Nanobody swaps against a DUF4325 domain-containing protein

The target, a DUF4325 domain-containing protein from Bacteroidota: MQPQEISIKALIGSPYATDANDGELLYRHLALHTAENRTVEVSFEGLELVTPAFTNASFGRLILEGGVEDFELLVREVGISTPWRALLVETKKNAQRQREERTLGEQ

The starting nanobody (VHH): QVQLQESGGGLVQPGGSLRLSCAASGSILRKYDLGWYRQPPGKQREWVATINTAGIIRYADSVKGRFAISRDNAKNTVYLQMNDLKPEDTAVYYCNALRGGRPSWGQGTQVTVSS

Structure prediction before any mutation:
């Protein structure tokens, strides 16, 4: 069975993944899959620029809501170059830390 | 939880127009990111349009310039105005409300564009 695939470039209509509104659009489409425990591939192919504004509003928000372990189980990034991979690692770490602080404060 | 019910689908000739409605109950639509999706015959469900809580609207390339999403918070309803309809727009149309990573879906309304 083939996993569902989302091309970031096709979804946002641009090789520049640089603003939070585009990130939110990706977040929404990832959440539709992860809420049903379905795996999804996210392709970075063809992107020329990726920024924290985009990754925080997409991947970061998903991790804030569901945690990094579920994210890593369900979401697979493909076609990602070294600079964007490093950015994504920082996004995930910051979002998970932020989630843990919120959960602790809610107890 | 929010419950969603689509209406307004039907049979229309190419070039025609339809207006879909999605009435919500059980919660206030203002709190949700809203969207329209469609499932063409024998194909997977695909994105059509979204409007977020800040009012920012996005469309799939295939419908841009022909379709318009809107929200009426007083009526707790989201709309999809579909103009210049084409046979490839034939599908079951679903509305969707997303909050906190949890989607809610309507039952769907059939749109058929045929001569």
């Amino acid at each position: 069975m083939q996993p569902q695939e989302i091309s970031i470039k096709a979804l946002i209509g641009s090789p520049y993944a640089t603003d939070a509104n585009d990130g939110e659009l990706l977040y929404r489409h990832l959440a539709l899959h992860t809420a049903e425990n379905r795996t999804v591939e996210v392709s970075f192919e063809g992107l020329e620029l990726v920024t924290p504004a985009f990754t925080n509003a997409s991947f970061g928000r998903l991790i804030l809501e569901g945690g990094v372990e579920d994210f890593e189980l369900l979401v697979r990034e493909v076609g990602i170059s070294t600079p964007w991979r490093a950015l994504l690692v920082e996004t995930k770490k910051n979002a998970q830390r932020q989630r843990e602080e919120r959960t602790l404060g809610e107890q | 939880q929010v419950q969603l019910q689509e209406s307004g689908g039907g049979l229309v000739q190419p070039g025609g127009s339809l207006r879909l409605s999605c009435a919500a109950s059980g919660s206030i639509l203002r709190k949700y990111d809203l969207g329209w999706y469609r499932q063409p015959p024998g194909k997977q469900r695909e994105w059509v349009a979204t409007i977020n809580t800040a009012g920012i609207i996005r469309y799939a390339d295939s419908v841009k310039g022909r379709f318009a999403i809107s929200r009426d918070n007083a009526k707790n309803t989201v709309y999809l105005q579909m103009n210049d309809l084409k046979p490839e727009d034939t599908a079951v149309y679903y509305c969707n409300a997303l909050r906190g990573g949890r989607p809610s879906w309507g039952q769907g309304t059939q749109v058929t564009v045929s001569s």

The site lay mainly on the target's helical surface from N21 to E36, with L11 and E65 nearby. It mixed charged residues such as D22, E24 and R28 with nonpolar ones such as L25, A31 and L32. In the starting design, the binder's CDR2 met the N21 end of this stretch and CDR3 reached the A35 end. Framework residues Y37, W47 and W105 lay against the target's leucines and H29. Residues are numbered sequentially along each chain, not by an antibody scheme. All structures and binding changes here were computed, and none was observed in an experiment.

Trial 1. Swapping L to F at position 34, in the binder's CDR1, was predicted to be tolerated. The leucine had only grazed target R28, and the phenylalanine did the same, so the larger hydrophobic side chain added nothing visible to the interface. Elsewhere, a hydrogen bond from framework Q44 to target Q4 disappeared at no evident cost. The starting design remained the current lead.

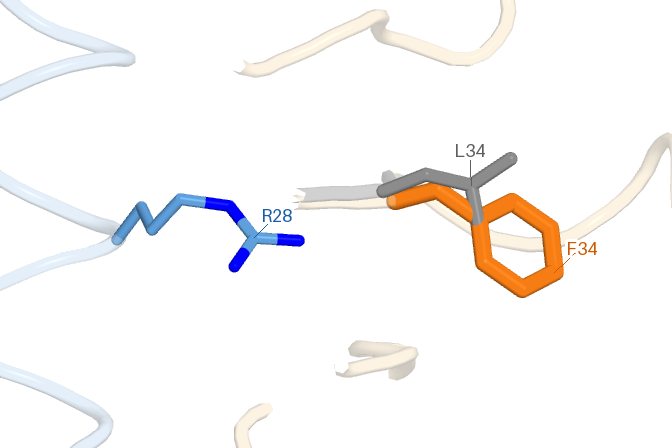
L to F at binder position 34 beside target R28, with the old side chain in gray, the new one in orange and target residues in blue. The close-ups each come from a single predicted structure, whose polar contacts are dashed; the text follows the consensus of the predictions, so the two can differ.

Trial 2. R to K at position 58, in CDR2, was predicted to be advantageous. The arginine had formed a salt bridge with target D22 and rested against L25. Lysine kept both interactions and also packed against N21 and D22. Its slimmer tip may have fitted this corner more closely while still supplying the positive charge that suits an aspartate. This variant became the current lead.

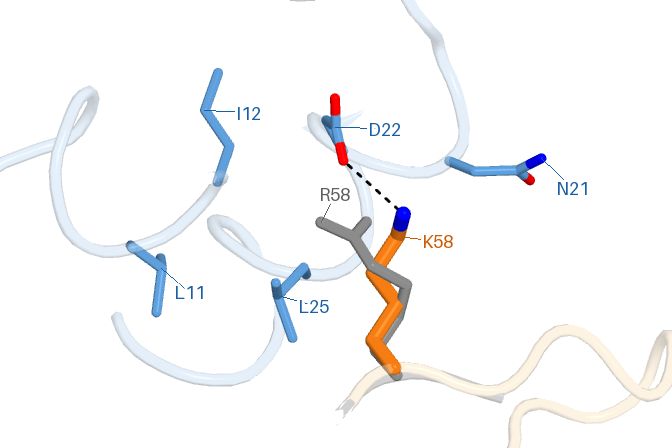
R to K at binder position 58, with target L11, I12, N21, D22 and L25.

Trial 3. Two swaps, K to W at position 58 and N to M at position 96 in CDR3, were together predicted to be severely damaging. The model could no longer place the nanobody on the target with confidence. In the current lead, K58 had paired with target D22 and N96 had hydrogen-bonded to target R28. Tryptophan cannot form a salt bridge and methionine is a poor hydrogen-bond partner, so either loss could have been responsible. Neither swap was kept.

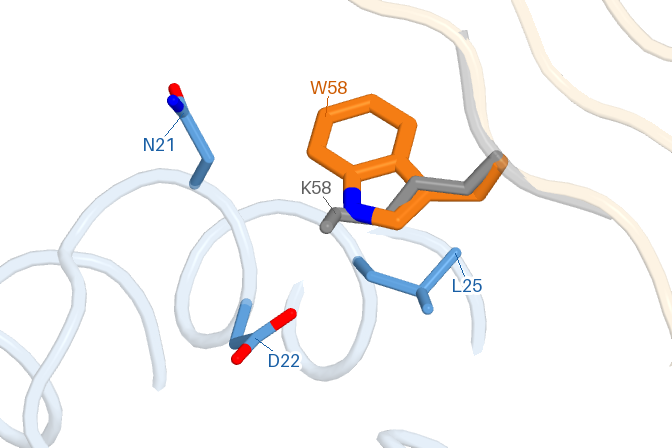
K to W at binder position 58, laid onto the earlier design's pose near target N21, D22 and L25.

Trial 4. I to Y at position 56 in CDR2, with G to Y at position 100 in CDR3, made little predicted difference and counted as tolerated. Y56 preserved the isoleucine's packing against target N21 and added a hydrogen bond to D22. Y100, like the glycine, only brushed target Y27 and E65. Nearby, binder T50 gained packing against L25, N52 gained a hydrogen bond to N21, and K58 gained one to the backbone of I12. However, K58 lost its packing against N21 and D22, so gains and losses may have cancelled. The current lead was unchanged.

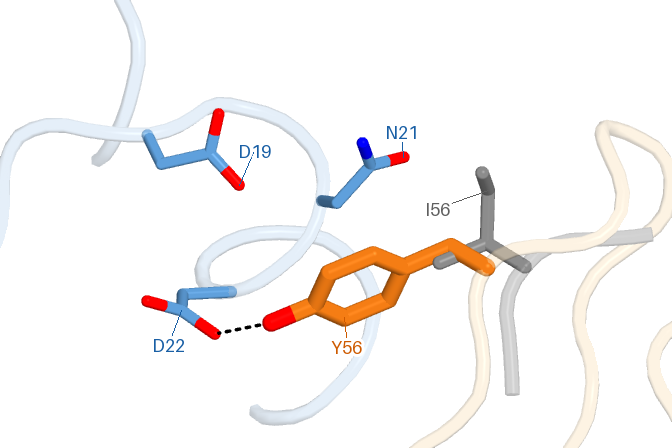
I to Y at binder position 56, with target D19, N21 and D22.

Trial 5. The prediction for G to D at position 35 in CDR1, combined with L to V at position 98 in CDR3, was strongly damaging. No reliable binding arrangement emerged. G35 had sat at the edge of target R28, while L98 had packed against R28 and A31. An aspartate might seem a natural partner for that arginine, but there may have been no room for a side chain there. The shorter valine may also have fallen short of the target helix. The two effects could not be separated, and both swaps were dropped.

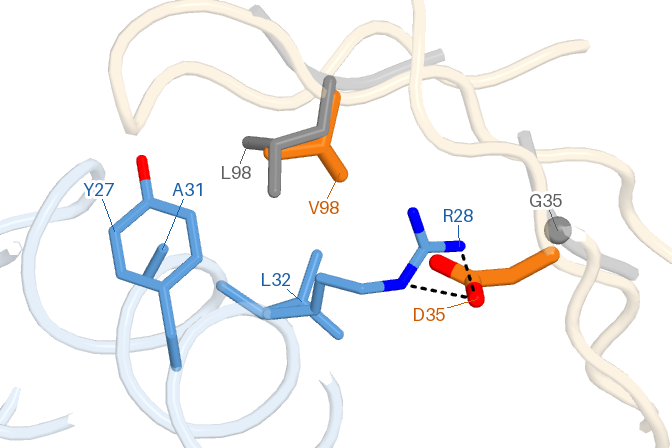
L to V at binder position 98 and G to D at position 35, with target Y27, R28, A31 and L32.

Trial 6. K to R at position 58, alongside G to R at position 100, was predicted to be highly damaging. The complex lost any well-defined pose. Arginine at 58 had been compatible with a bound pose in the starting design, so giving up the lysine's extra packing seemed an incomplete explanation. That cast suspicion on R100, which put a long, charged side chain where glycine had scarcely met target Y27 and E65. The nearby glutamate evidently did not guarantee a useful salt bridge. The current lead stood.

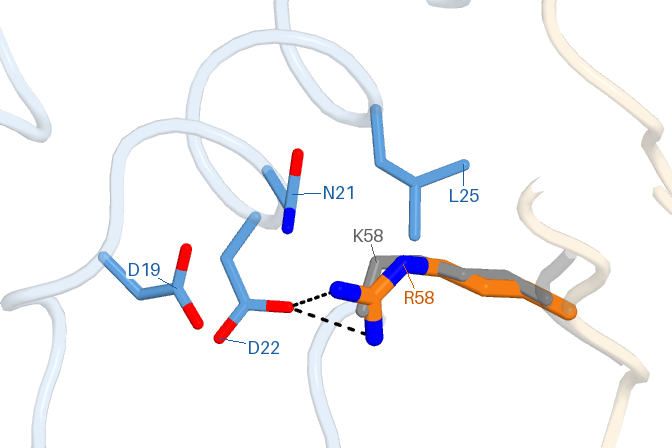
K to R at binder position 58, with target D19, N21, D22 and L25.

Trial 7. Pairing L to F at position 34 with G to N at position 100 was predicted to be advantageous. The contacts did not explain the gain: position 34 still only grazed target R28, and position 100 stayed at the fringe of Y27 and E65. F34 alone had been neutral in trial 1, which hinted at a role for the asparagine, perhaps in shaping CDR3. That earlier test had carried R58, however, so the credit remained uncertain. Both swaps entered the current lead.

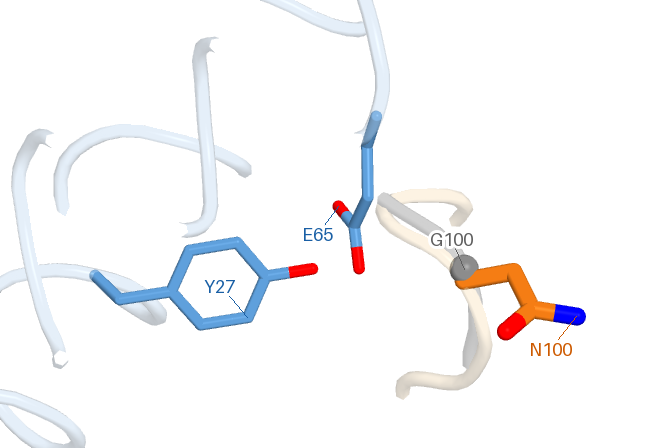
G to N at binder position 100, with target Y27 and E65.

Trial 8. I to K at position 56 and P to R at position 103, in CDR3, were predicted to be very damaging as a pair. The nanobody had no dependable placement afterward. I56 had lain against target N21, and P103 against the nonpolar L32 and A35. Both swaps put flexible, charged side chains at packing positions. Arginine seemed a poor match for a leucine and an alanine, and removing proline may also have loosened the loop. The pair was discarded without either being tested alone.

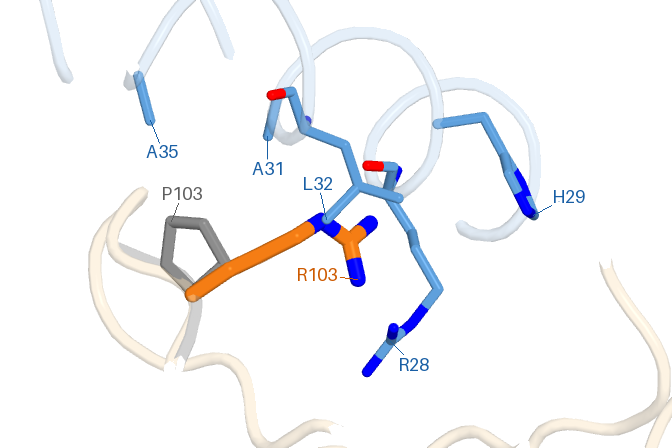
P to R at binder position 103, laid onto the earlier design's pose near target R28, H29, A31, L32 and A35.

Trial 9. Within CDR3, L to R at position 98 plus G to V at position 101 gave a severely damaging prediction. No trustworthy complex was obtained. Arginine at 98 would have brought a positive charge next to target R28, where leucine had offered a nonpolar surface. G101 had hydrogen-bonded through its backbone to target Y27 and E65, and a branched valine may have crowded that close approach or restricted the backbone. The current lead kept L98 and G101.

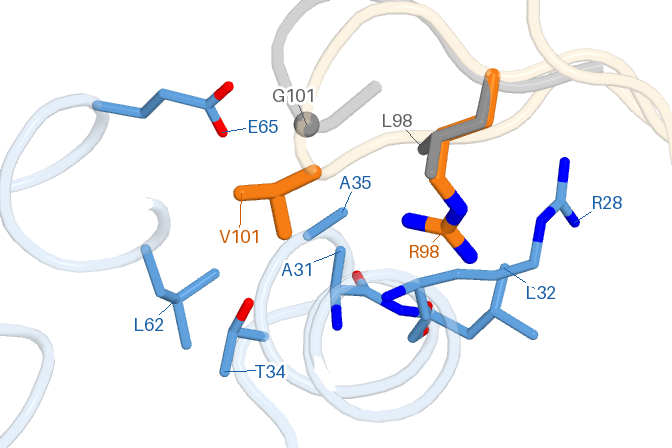
G to V at binder position 101 and L to R at position 98, laid onto the earlier design's pose near target R28, A31, L32 and E65.

Trial 10. A to L at position 97 and L to V at position 98, neighbors in CDR3, were jointly predicted to be heavily damaging. The model did not settle on a pose. A97 had hardly reached target R28, so a larger residue there may have disturbed the base of the loop. V98 again shortened the side chain that had covered target R28 and A31. Its presence here and in trial 5 suggested that length mattered at 98, though both trials included a second swap. Neither change was carried forward.

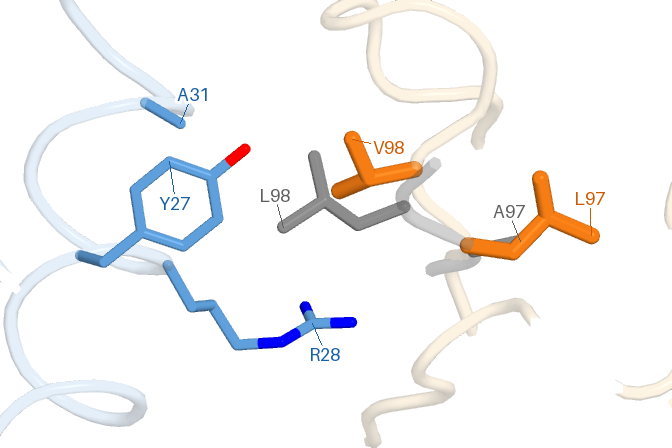
L to V at binder position 98 and A to L at position 97, laid onto the earlier design's pose near target Y27, R28 and A31.

Trial 11. Reverting F to L at position 34 and K to R at position 58 was predicted to be markedly damaging. This time a pose survived. L34 grazed target R28 as F34 had. R58 retained the D22 salt bridge and L25 packing and gained a hydrogen bond to the backbone of target I12, but lacked the lysine's packing against N21. The direction agreed with trial 2, although such modest contact changes did not account for the size of the drop. N100 was still present, so it was not enough on its own to sustain the earlier gains. F34 and K58 stayed.

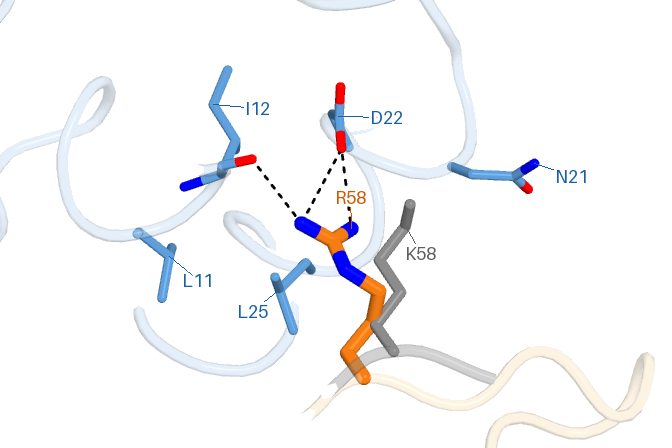
K to R at binder position 58, with target L11, I12, N21, D22 and L25.

Trial 12. On its own, F to I at position 34 was predicted to be tolerated. Isoleucine made the same marginal contact with target R28 as phenylalanine. This CDR1 position usually points into a nanobody's core, which may be why exchanging these hydrophobic residues mattered little at the interface. With no clear gain, the current lead retained F34.

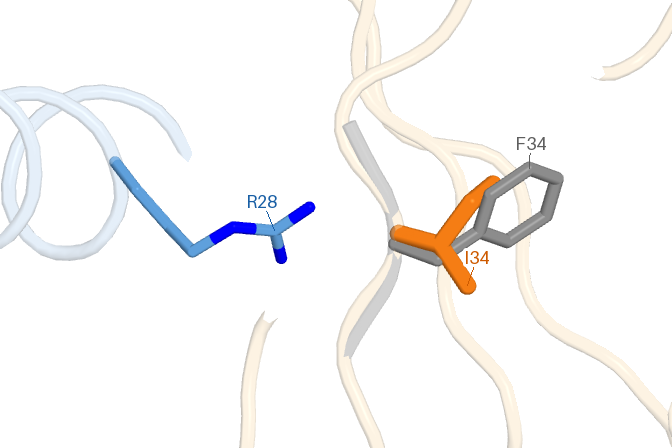
F to I at binder position 34, beside target R28.

Trial 13. The CDR1 swaps L to F at position 29 and D to S at position 33 came out as advantageous in the prediction. Neither residue at 29 made a lasting contact with the target. D33 had formed a backbone hydrogen bond to target R28 but, despite its charge, no salt bridge. S33 kept that bond and added another to R28, suggesting that a small hydroxyl was better placed there than a carboxylate. An indirect contribution from F29 could not be excluded. The variant became the current lead.

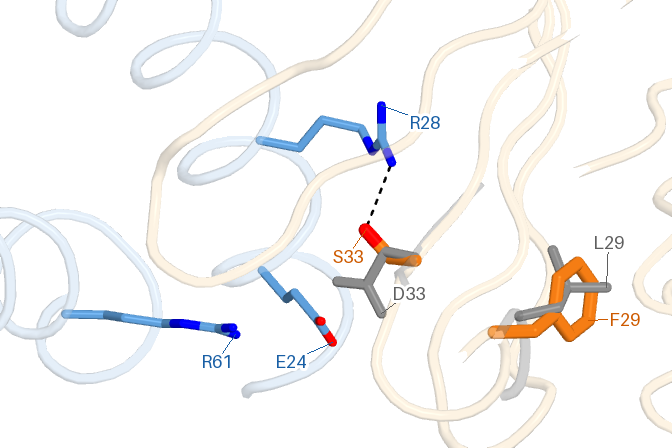
D to S at binder position 33 and L to F at position 29, with target E24, R28 and R61.

Trial 14. A single swap, G to Q at position 35, was predicted to be severely damaging. It left no credible bound arrangement, even though the glycine had made only slight contact with target R28. That arginine was surrounded by binder S33, Y37, T50, N96 and L98, and the absence of a side chain at 35 probably left room for it. The same crowding would fit the aspartate in trial 5. G35 was retained.

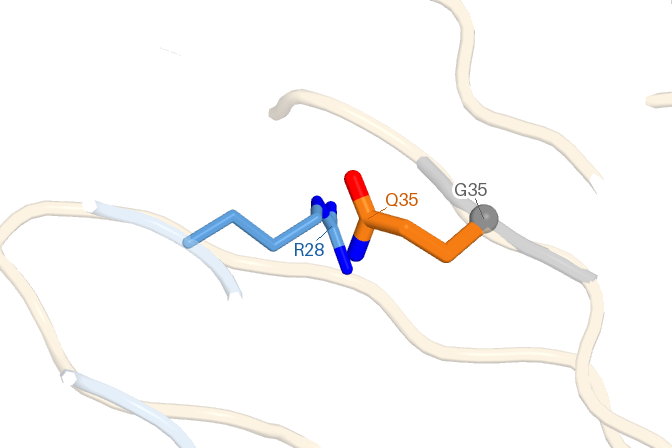
G to Q at binder position 35, laid onto the earlier design's pose beside target R28.

Trial 15. F to Y at position 34, together with G to P at position 101, was predicted to be deeply damaging. The nanobody's position on the target became uncertain. Proline lacks a backbone NH and restricts the chain, so it could have disrupted the hydrogen bonds from G101 to target Y27 and E65. Tyrosine also added a hydroxyl at a probably buried position that had only skimmed target R28. Either might have contributed, and both were set aside.

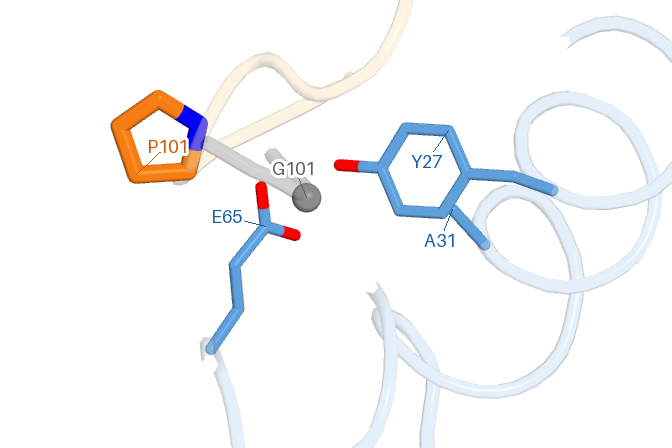
G to P at binder position 101, laid onto the earlier design's pose near target Y27, A31 and E65.

Trial 16. For S to D at position 33 with K to F at position 58, the predicted effect was strongly damaging. No convincing pose was found. The pair removed both the serine tied to the extra hydrogen bond with target R28 and the charge that paired with target D22. Earlier leads had accommodated D33, so F58 was the likelier cause, echoing the tryptophan in trial 3, though it was not isolated. The current lead was unchanged.

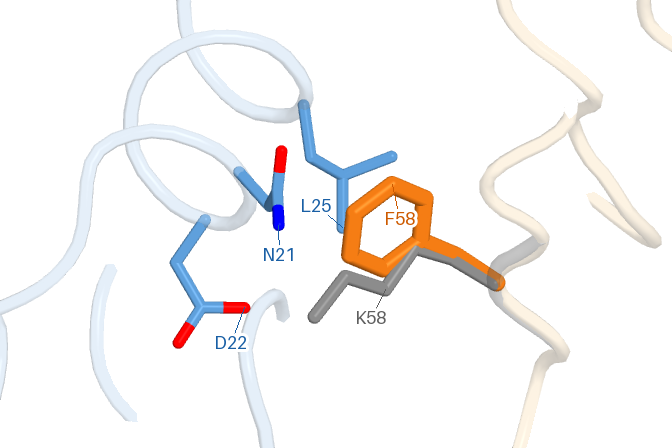
K to F at binder position 58, laid onto the earlier design's pose near target N21, D22 and L25.

The best design overall came from trial 13 and carried F29, S33, F34, K58 and N100. Its predicted binding was far better than that of the start, and its interface was modelled with confidence.

The final sequence: QVQLQESGGGLVQPGGSLRLSCAASGSIFRKYSFGWYRQPPGKQREWVATINTAGIIKYADSVKGRFAISRDNAKNTVYLQMNDLKPEDTAVYYCNALRNGRPSWGQGTQVTVSS

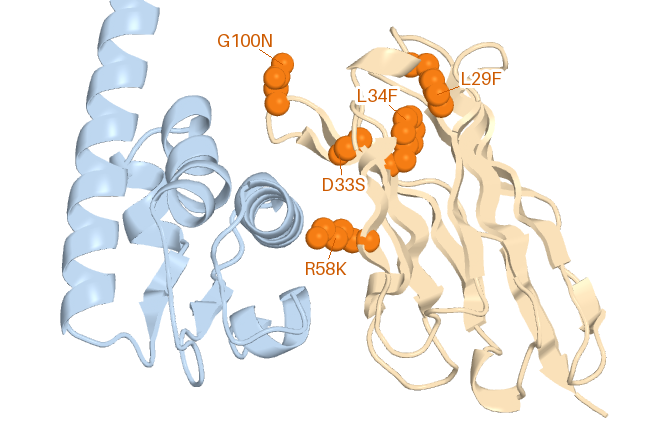
The whole final complex, with the target in pale blue, the binder in pale orange and side chains that differ from the start as orange spheres.

The predictions favored a binder that enclosed target R28 without crowding it. Binder S33, Y37 and N96 supplied hydrogen bonds, T50 and L98 supplied packing, and G35 apparently supplied space. Near target D22 they favored a positive charge at binder position 58, with lysine preferred to arginine, while N52 bonded to target E24 and I56 rested on N21. Binder Y37, W47, P103 and W105 covered the target surface formed by L11, L25, H29, L32 and A35, although only P103 among them was ever varied. In CDR3, the favored designs kept glycine at 101 for its backbone bonds to target Y27 and E65. They also carried asparagine at 100 and phenylalanine or isoleucine at 34, for reasons the contacts left unclear.

The clearest thing to avoid was a side chain at binder position 35, where glutamine alone erased the predicted pose. On the weaker evidence of paired swaps, the predictions also disfavored aromatics at 58, valine or arginine at 98, replacing G101, and trading N96 or P103 for residues unable to keep their contacts.